Q: The target is an Ig-like domain of human protein turtle homolog B: PTFTETPPQYIEAKEGGSITMTCTAFGNPKPIVTWLKEGTLLGASGKYQVSDGSLTVTSVSREDRGAYTCRAYSIQGEAVHTTHLLVQ
The starting antibody Fv, numbered sequentially along each chain, is: VH: EVQLVESGGGVVQPGRSLRLSCAASGFTLELYYMHWVRQAPGKGLEWVAVILPDGGDTYYADSVKGRFTISRDNSKSTLYLQMNNLRAEDTAVYYCARPNMDLNKPGTPSSARFGYWGQGTLVTVSS VL: QSVLTQPPSVSAAPGQKVTISCSGSSSNIGKNDVSWYQQLPGTAPKLLIYDNSKRPSGIPDRFSGSKSGTSATLGITGLQTGDEADYYCGTLDSSRNVVVFGGGTKLTVL

This is the structural model for those sequences.
Amino acid sequence: PTFTETPPQYIEAKEGGSITMTCTAFGNPKPIVTWLKEGTLLGASGKYQVSDGSLTVTSVSREDRGAYTCRAYSIQGEAVHTTHLLVQ
Amino acid sequence: EVQLVESGGGVVQPGRSLRLSCAASGFTLELYYMHWVRQAPGKGLEWVAVILPDGGDTYYADSVKGRFTISRDNSKSTLYLQMNNLRAEDTAVYYCARPNMDLNKPGTPSSARFGYWGQGTLVTVSS
Amino acid sequence: QSVLTQPPSVSAAPGQKVTISCSGSSSNIGKNDVSWYQQLPGTAPKLLIYDNSKRPSGIPDRFSGSKSGTSATLGITGLQTGDEADYYCGTLDSSRNVVVFGGGTKLTVL
Repeated sequence: PTFTETPPQYIEAKEGGSITMTCTAFGNPKPIVTWLKEGTLLGASGKYQVSDGSLTVTSVSREDRGAYTCRAYSIQGEAVHTTHLLVQ
Repeated sequence: EVQLVESGGGVVQPGRSLRLSCAASGFTLELYYMHWVRQAPGKGLEWVAVILPDGGDTYYADSVKGRFTISRDNSKSTLYLQMNNLRAEDTAVYYCARPNMDLNKPGTPSSARFGYWGQGTLVTVSS
Repeated sequence: QSVLTQPPSVSAAPGQKVTISCSGSSSNIGKNDVSWYQQLPGTAPKLLIYDNSKRPSGIPDRFSGSKSGTSATLGITGLQTGDEADYYCGTLDSSRNVVVFGGGTKLTVL
């Protein structure tokens, strides 16, 4: 798989707001995209909305800053991209 | 250290079932592709199945589709191969295998470059 | 019958060079990276070459790999008696979403 869209190396969000990071991947078969924060797989929750290659972090706080990695994978293999979230 | 240890092999009659286990240690099982590869006595390697990371999409060789099911239990760090309706041609040493991927490095590594193998478990299907 | 074609056997004297071929198709070797495995008698396979030409840590540089079109080649120089083994090529086949291996090549060092 290869990425056709990734977030910038650094992104900023306001404390209390929401930010959406998007990875779009291409491949045959169609790759699945998942998100990790500093090596930990993120699932859907009140804090995180995960859908179709997008990760939304809600109610952003200073504890949400750090490295977020999207992982696109299929039977062919995988690709990864890391973005750093800065909180203001 | 990555380790893979297969178990559950044995002698069974055609039409019966067996479940193989692969105990995995040294890595987080759910984050990796996991494969089964078999080798009939005196023969070459034959790929059997893969389970993909996380959600666990599965793919099978044509020779085992509909009869074998690959699965895993991440809480026990164990990969399984359920083998139903066994046939004589299923007689083989069964290996579990993992790609030599580094989840922390960028790139597009192949899911089929098997850097880690267990010792194998023998399944004999005989009347 | 294996999807990837390898010669059944090759032989050469200690110190010499040997190559092992692996022929496939556009849907496997033509699209995907090739790995090579060494299997010593009575043991599990060991990854020898990955991504067509890369060596894992601990594999000496007298082992080499290359790929051209739908064929791959394993090269072994400075042959040693400890190199007697079966050698397999393997890759993904994208048309069928399966992994395929060659039939194996038995290397004899005479």
How does it sit?

A: All structures and outcomes here are computed predictions, not measurements. Heavy CDR-H2 lies against target Tyr73, Ser74 and Ile75, with CDR-H1 reaching Arg71 and CDR-H3 meeting Glu78. Light CDR-L3 covers target Ile75 and Gln76. This design is the first template.

Q: Heavy Gly55 in CDR-H2 grazes target Tyr73, and light Val98 in CDR-L3 has no steady target contact. What do heavy G55L and light V98M do?

A: The modelled interface holds level, so the template stays. Leu55 meets target Ile32 and hydrogen-bonds through its backbone to Tyr73, while Met98 remains uninvolved. Heavy Asp54 trades its Tyr73 hydrogen bond for a salt bridge with target Arg71, so gains and losses may cancel.

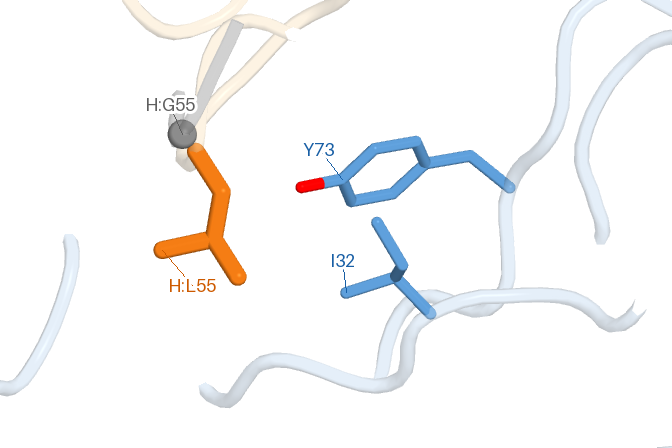
Heavy G55L with target Ile32 and Tyr73; close-ups show old side chains gray, new ones orange and target residues blue. Only one of the repeated predictions is pictured each time, with dashes for its possible hydrogen bonds; the text counts only contacts that most of the models share.

Q: Heavy Pro53 rests against target Arg71 and Tyr73, its backbone hydrogen-bonding to Tyr73. Heavy Ser110 in CDR-H3 makes no steady contact. What about P53I with S110R?

A: The pair is predicted to destabilize the complex severely. No reliable pose emerges, and this variant cannot separate the two substitutions.

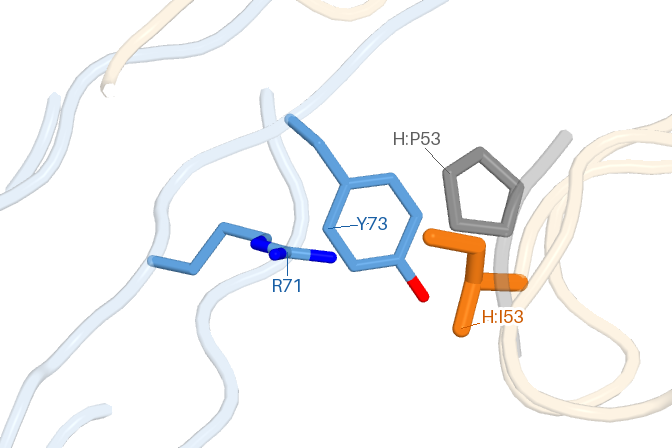
Heavy P53I with target Arg71 and Tyr73.

Q: Heavy Gly107 in CDR-H3 skims target Glu78, Ala79 and Val80. And G107S?

A: Predicted stability is essentially unchanged. Ser107 only brushes Glu78, so a small side chain seems to fit without adding anything.

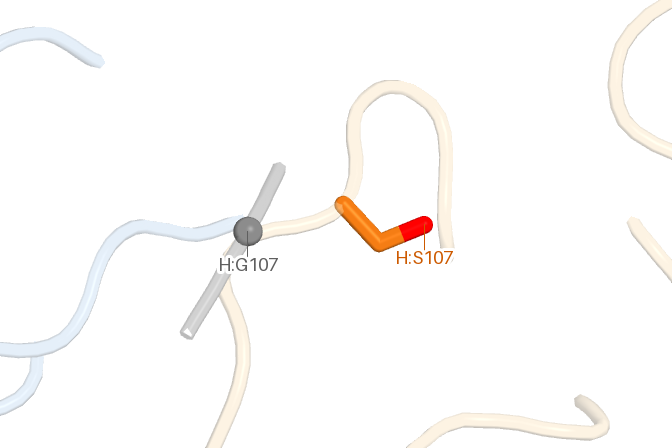
Heavy G107S, with the old binder laid onto the new pose.

Q: What does heavy P53V do alone, replacing the proline against target Arg71 and Tyr73?

A: The modelled interface deteriorates sharply, leaving the placement uncertain. Valine is similar in size and also nonpolar, so the proline ring's restraint on the backbone may be what counts.

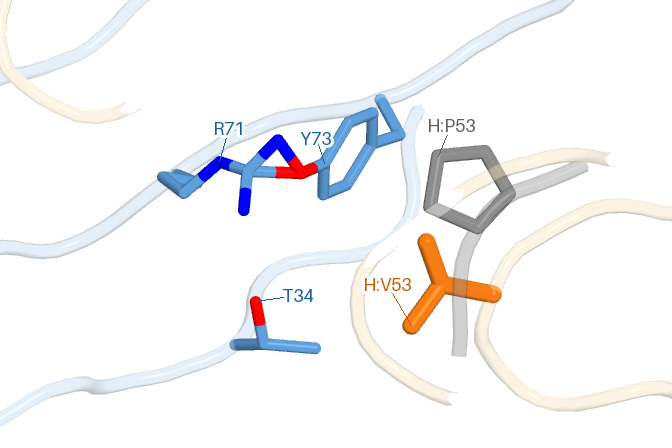
Heavy P53V with target Thr34, Arg71 and Tyr73.

Q: And heavy P53S, a small polar residue at that same contact?

A: It is predicted to destabilize the complex, though less than valine, again without a dependable pose. All the replacements fit the idea that proline shapes CDR-H2 for target Tyr73, with branched side chains perhaps adding crowding.

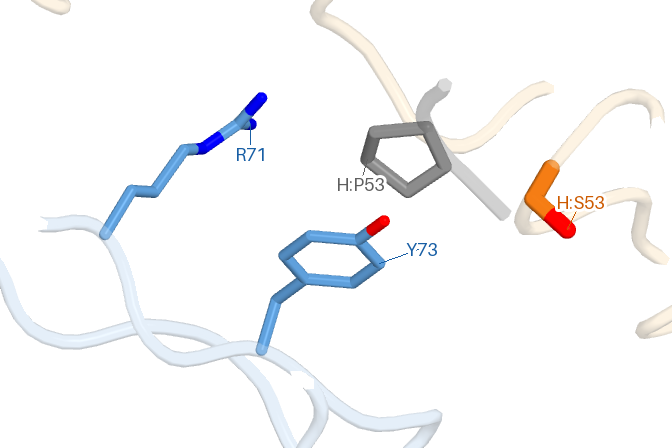
Heavy P53S laid onto the earlier design's pose, with target Arg71 and Tyr73.

Q: Heavy Tyr33 in CDR-H1 hydrogen-bonds to the backbone of target Ser74 and Gly77, and heavy Leu52 lies against Tyr73, Ser74 and Ile75. How do Y33N and L52I fare?

A: The modelled interface deteriorates badly, and the binder cannot be placed with confidence. Asparagine may be too short for those bonds, or isoleucine's branching may spoil the fit; either or both could be responsible.

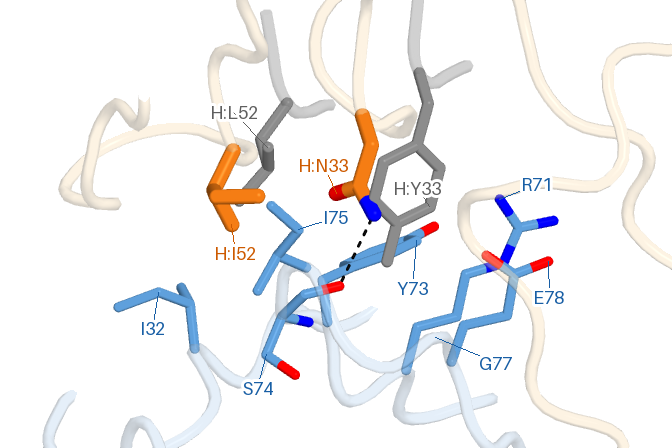
Heavy Y33N and L52I with target residues including Tyr73, Ser74, Ile75 and Gly77.

Q: What about heavy G107Q, at the glycine skimming target Glu78 through Val80?

A: It is predicted to destabilize the complex greatly. With no trustworthy pose, contacts cannot explain this, but serine's tolerance suggests room for only a small residue.

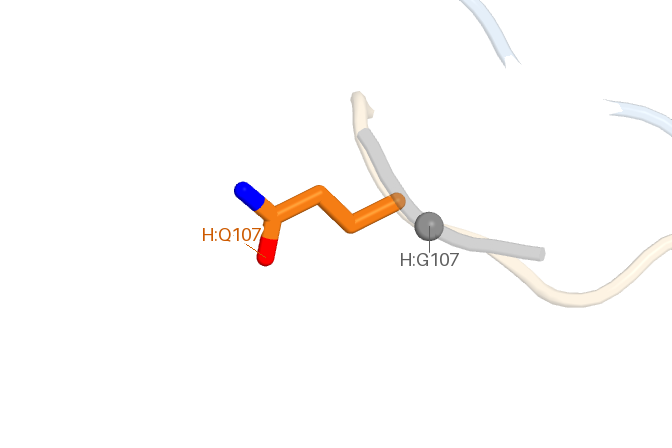
Heavy G107Q laid onto the earlier design's pose.

Q: Heavy Leu31 makes a backbone hydrogen bond to target Arg71. Heavy Asp54 hydrogen-bonds to Thr34 and Tyr73 and contacts Leu41 and Tyr73. What follows from L31I with D54V?

A: The modelled interface improves, and both enter the template. Ile31 keeps the backbone bond and adds contact with target Leu36, Val54 nestles against Thr34 and Leu41, and heavy Leu103 now meets Arg71. Nonpolar cover for this leucine patch probably outweighs the lost hydrogen bonds, though neither substitution can be credited alone.

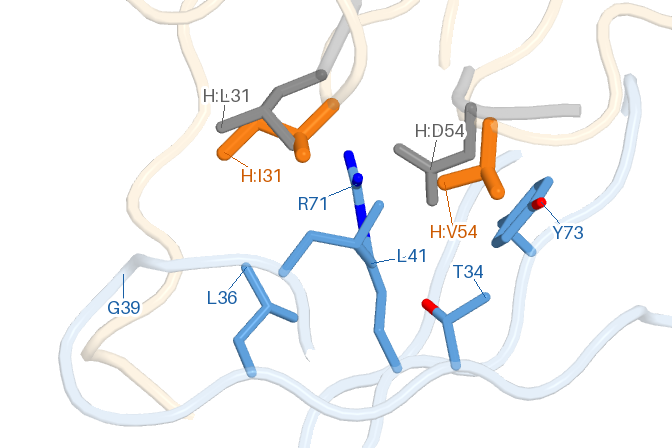
Heavy L31I and D54V with target residues including Thr34, Leu36, Leu41 and Arg71.

Q: Heavy Pro109 in CDR-H3 leans on target Glu78. What does P109Y do?

A: It is predicted to stabilize the complex and joins the template. Tyr109 lies against target Glu78 and Val80 and forms a backbone-to-backbone hydrogen bond with Glu78; heavy Gly107 forms another with Val80. Proline lacks an amide hydrogen, so replacing it plausibly lets the loop pair with this strand.

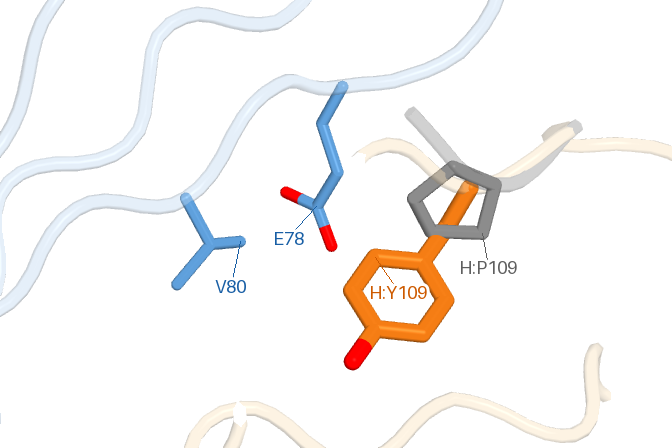
Heavy P109Y with target Glu78 and Val80.

Q: Heavy Asp57 in CDR-H2 grazes target Ile32, and light Asn32 in CDR-L1 grazes Gln76. What of heavy D57A with light N32Y?

A: The modelled interface is about the same. Ala57 has no steady contact, while Tyr32 meets target Gln76 and heavy Ser111 bonds to that residue's backbone. Probably offsetting this, light Ser94 loses its Gln76 bond, light Asn97 leaves Ile75, and heavy Glu30 leaves Leu41.

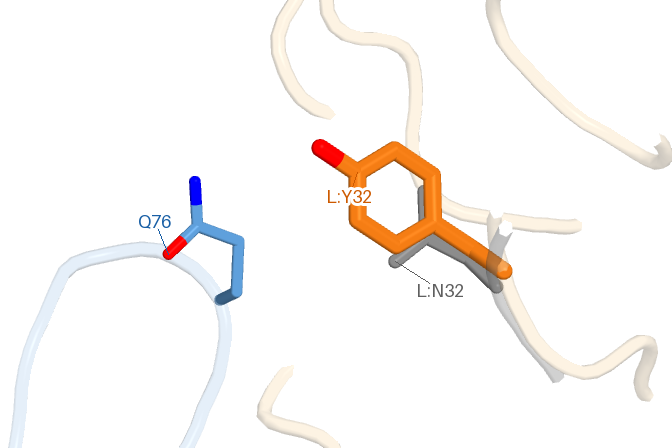
Light N32Y with target Gln76.

Q: Heavy Thr108 sits against target Ala79. And T108Q?

A: It leaves predicted stability where it was. Gln108 keeps that contact and hydrogen-bonds to the backbone of target Pro1, a bond perhaps too exposed to count.

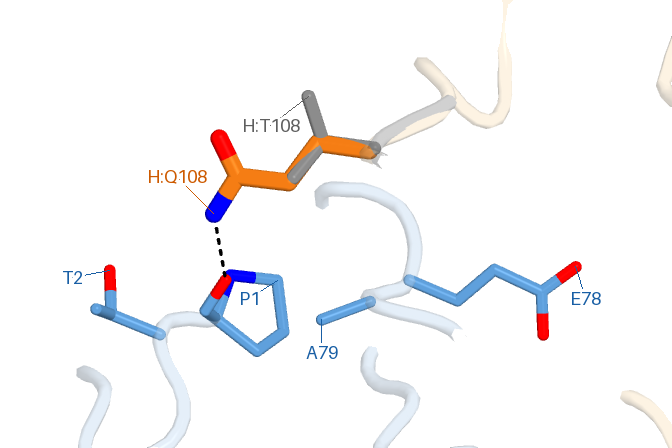
Heavy T108Q with target Pro1, Thr2, Glu78 and Ala79.

Q: Heavy Ser110 now lightly touches target Gln76 and Gly77. What about S110A?

A: The prediction hardly moves. Ala110 touches them just as lightly, and heavy Ser111 gains a backbone bond with Gln76. The lost hydroxyl appears dispensable.

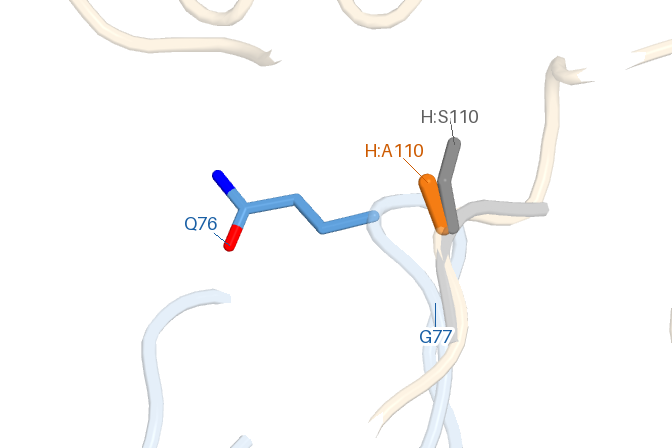
Heavy S110A with target Gln76 and Gly77.

Q: How does heavy T108N fare, replacing the threonine against target Ala79?

A: The modelled interface neither improves nor deteriorates. Asn108 merely brushes target Pro1, Glu78 and Ala79, suggesting that this side chain contributes little.

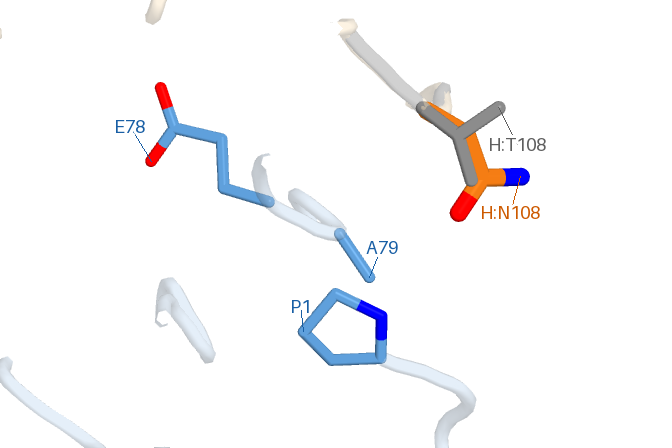
Heavy T108N with target Pro1, Glu78 and Ala79.

Q: Heavy Glu30 contacts target Leu41, and light Asn32 only just reaches Gln76. What do heavy E30L and light N32H do?

A: The complex is predicted to be about as stable. Leu30 keeps the Leu41 contact, and His32 meets Gln76. As in the tyrosine variant, heavy Ser111 gains bonds while light Ser94 and Asn97 lose their contacts, so a ring here seems just to redistribute interactions.

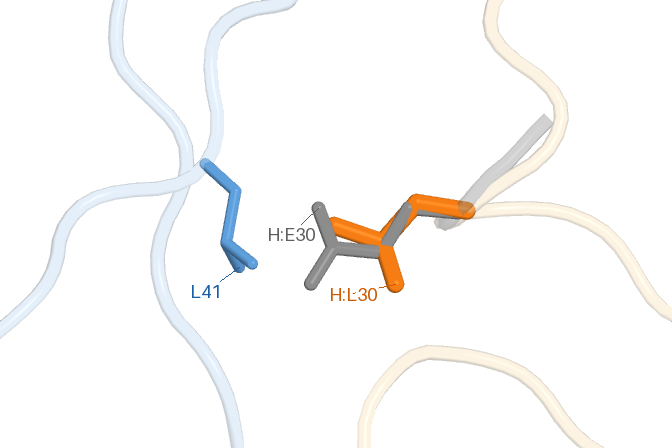
Heavy E30L with target Leu41.

Q: Light Ser94 in CDR-L3 hydrogen-bonds to target Gln76. And S94H?

A: The modelled interface shows no real change, and the template stays. His94 keeps the bond and adds contact with Gln76, which apparently gains little from more cover.

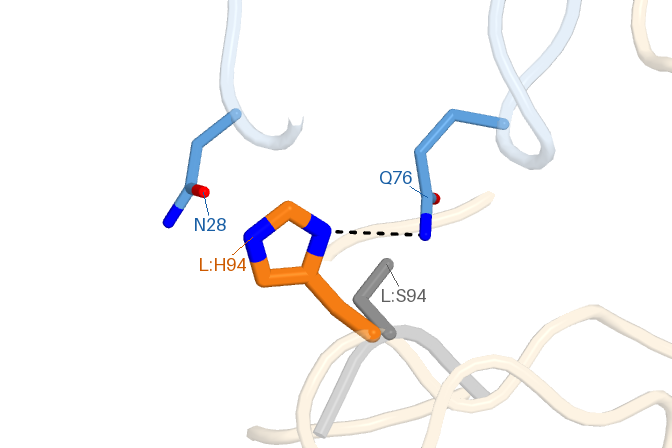
Light S94H with target Asn28 and Gln76.

Q: Heavy Met101 in CDR-H3 lies against target Glu78. What does M101N do?

A: The modelled interface improves, making this variant the template. Asn101 hydrogen-bonds to Glu78, and heavy Tyr33 now contacts that residue too. An amide donor likely suits the carboxylate better than nonpolar methionine.

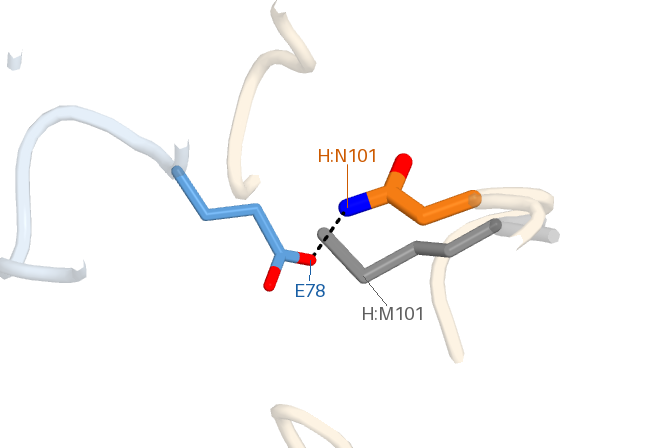
Heavy M101N with target Glu78.

Q: Heavy Leu103 in CDR-H3 rests on target Arg71. What about L103K?

A: It is predicted to destabilize the complex and is not kept. Lys103 still contacts Arg71, and heavy Gly55 gains a backbone bond to target Tyr73, but two adjacent positive charges probably repel.

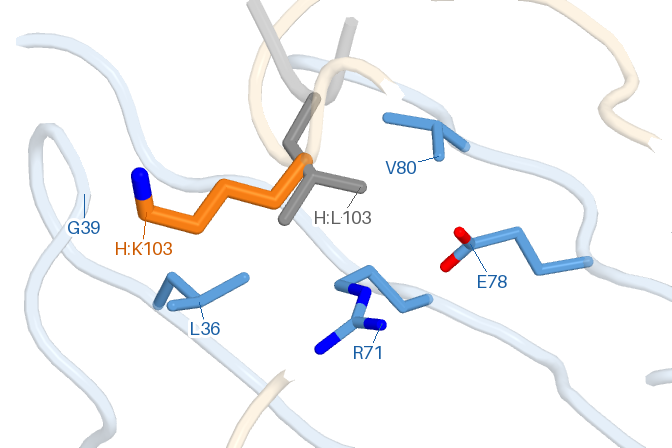
Heavy L103K with target residues including Arg71 and Glu78.

Q: Which design is best overall?

A: The one carrying heavy L31I, D54V, P109Y and M101N, with the light chain unchanged. Its modelled interface is confident and greatly improved over the start.
Its sequence is: VH: EVQLVESGGGVVQPGRSLRLSCAASGFTLEIYYMHWVRQAPGKGLEWVAVILPVGGDTYYADSVKGRFTISRDNSKSTLYLQMNNLRAEDTAVYYCARPNNDLNKPGTYSSARFGYWGQGTLVTVSS VL: QSVLTQPPSVSAAPGQKVTISCSGSSSNIGKNDVSWYQQLPGTAPKLLIYDNSKRPSGIPDRFSGSKSGTSATLGITGLQTGDEADYYCGTLDSSRNVVVFGGGTKLTVL

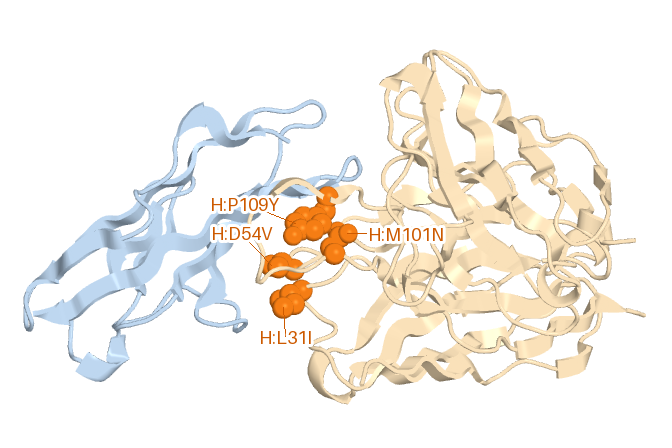
The final complex, target pale blue and binder pale orange, with side chains differing from the start as orange spheres.

Q: What does this target want from a binder?

A: The predictions favor heavy Pro53 against target Arg71 and Tyr73, with Tyr33 and Leu52 kept around Ser74. Nonpolar heavy Ile31 and Val54, assessed only together, cover target Leu36, Thr34 and Leu41. Along the target's Glu78 to Val80 strand, they favor a small residue at heavy 107, backbone pairing and an aromatic ring from Tyr109, and a neutral hydrogen-bond donor at 101. Light CDR-L3 covers target Ile75 and Gln76, where larger light-chain side chains bring no predicted gain, and heavy 108 tolerates several polar residues. Avoid replacing heavy Pro53, changing Tyr33 and Leu52 together, a long side chain at 107, or a positive charge at 103 beside target Arg71.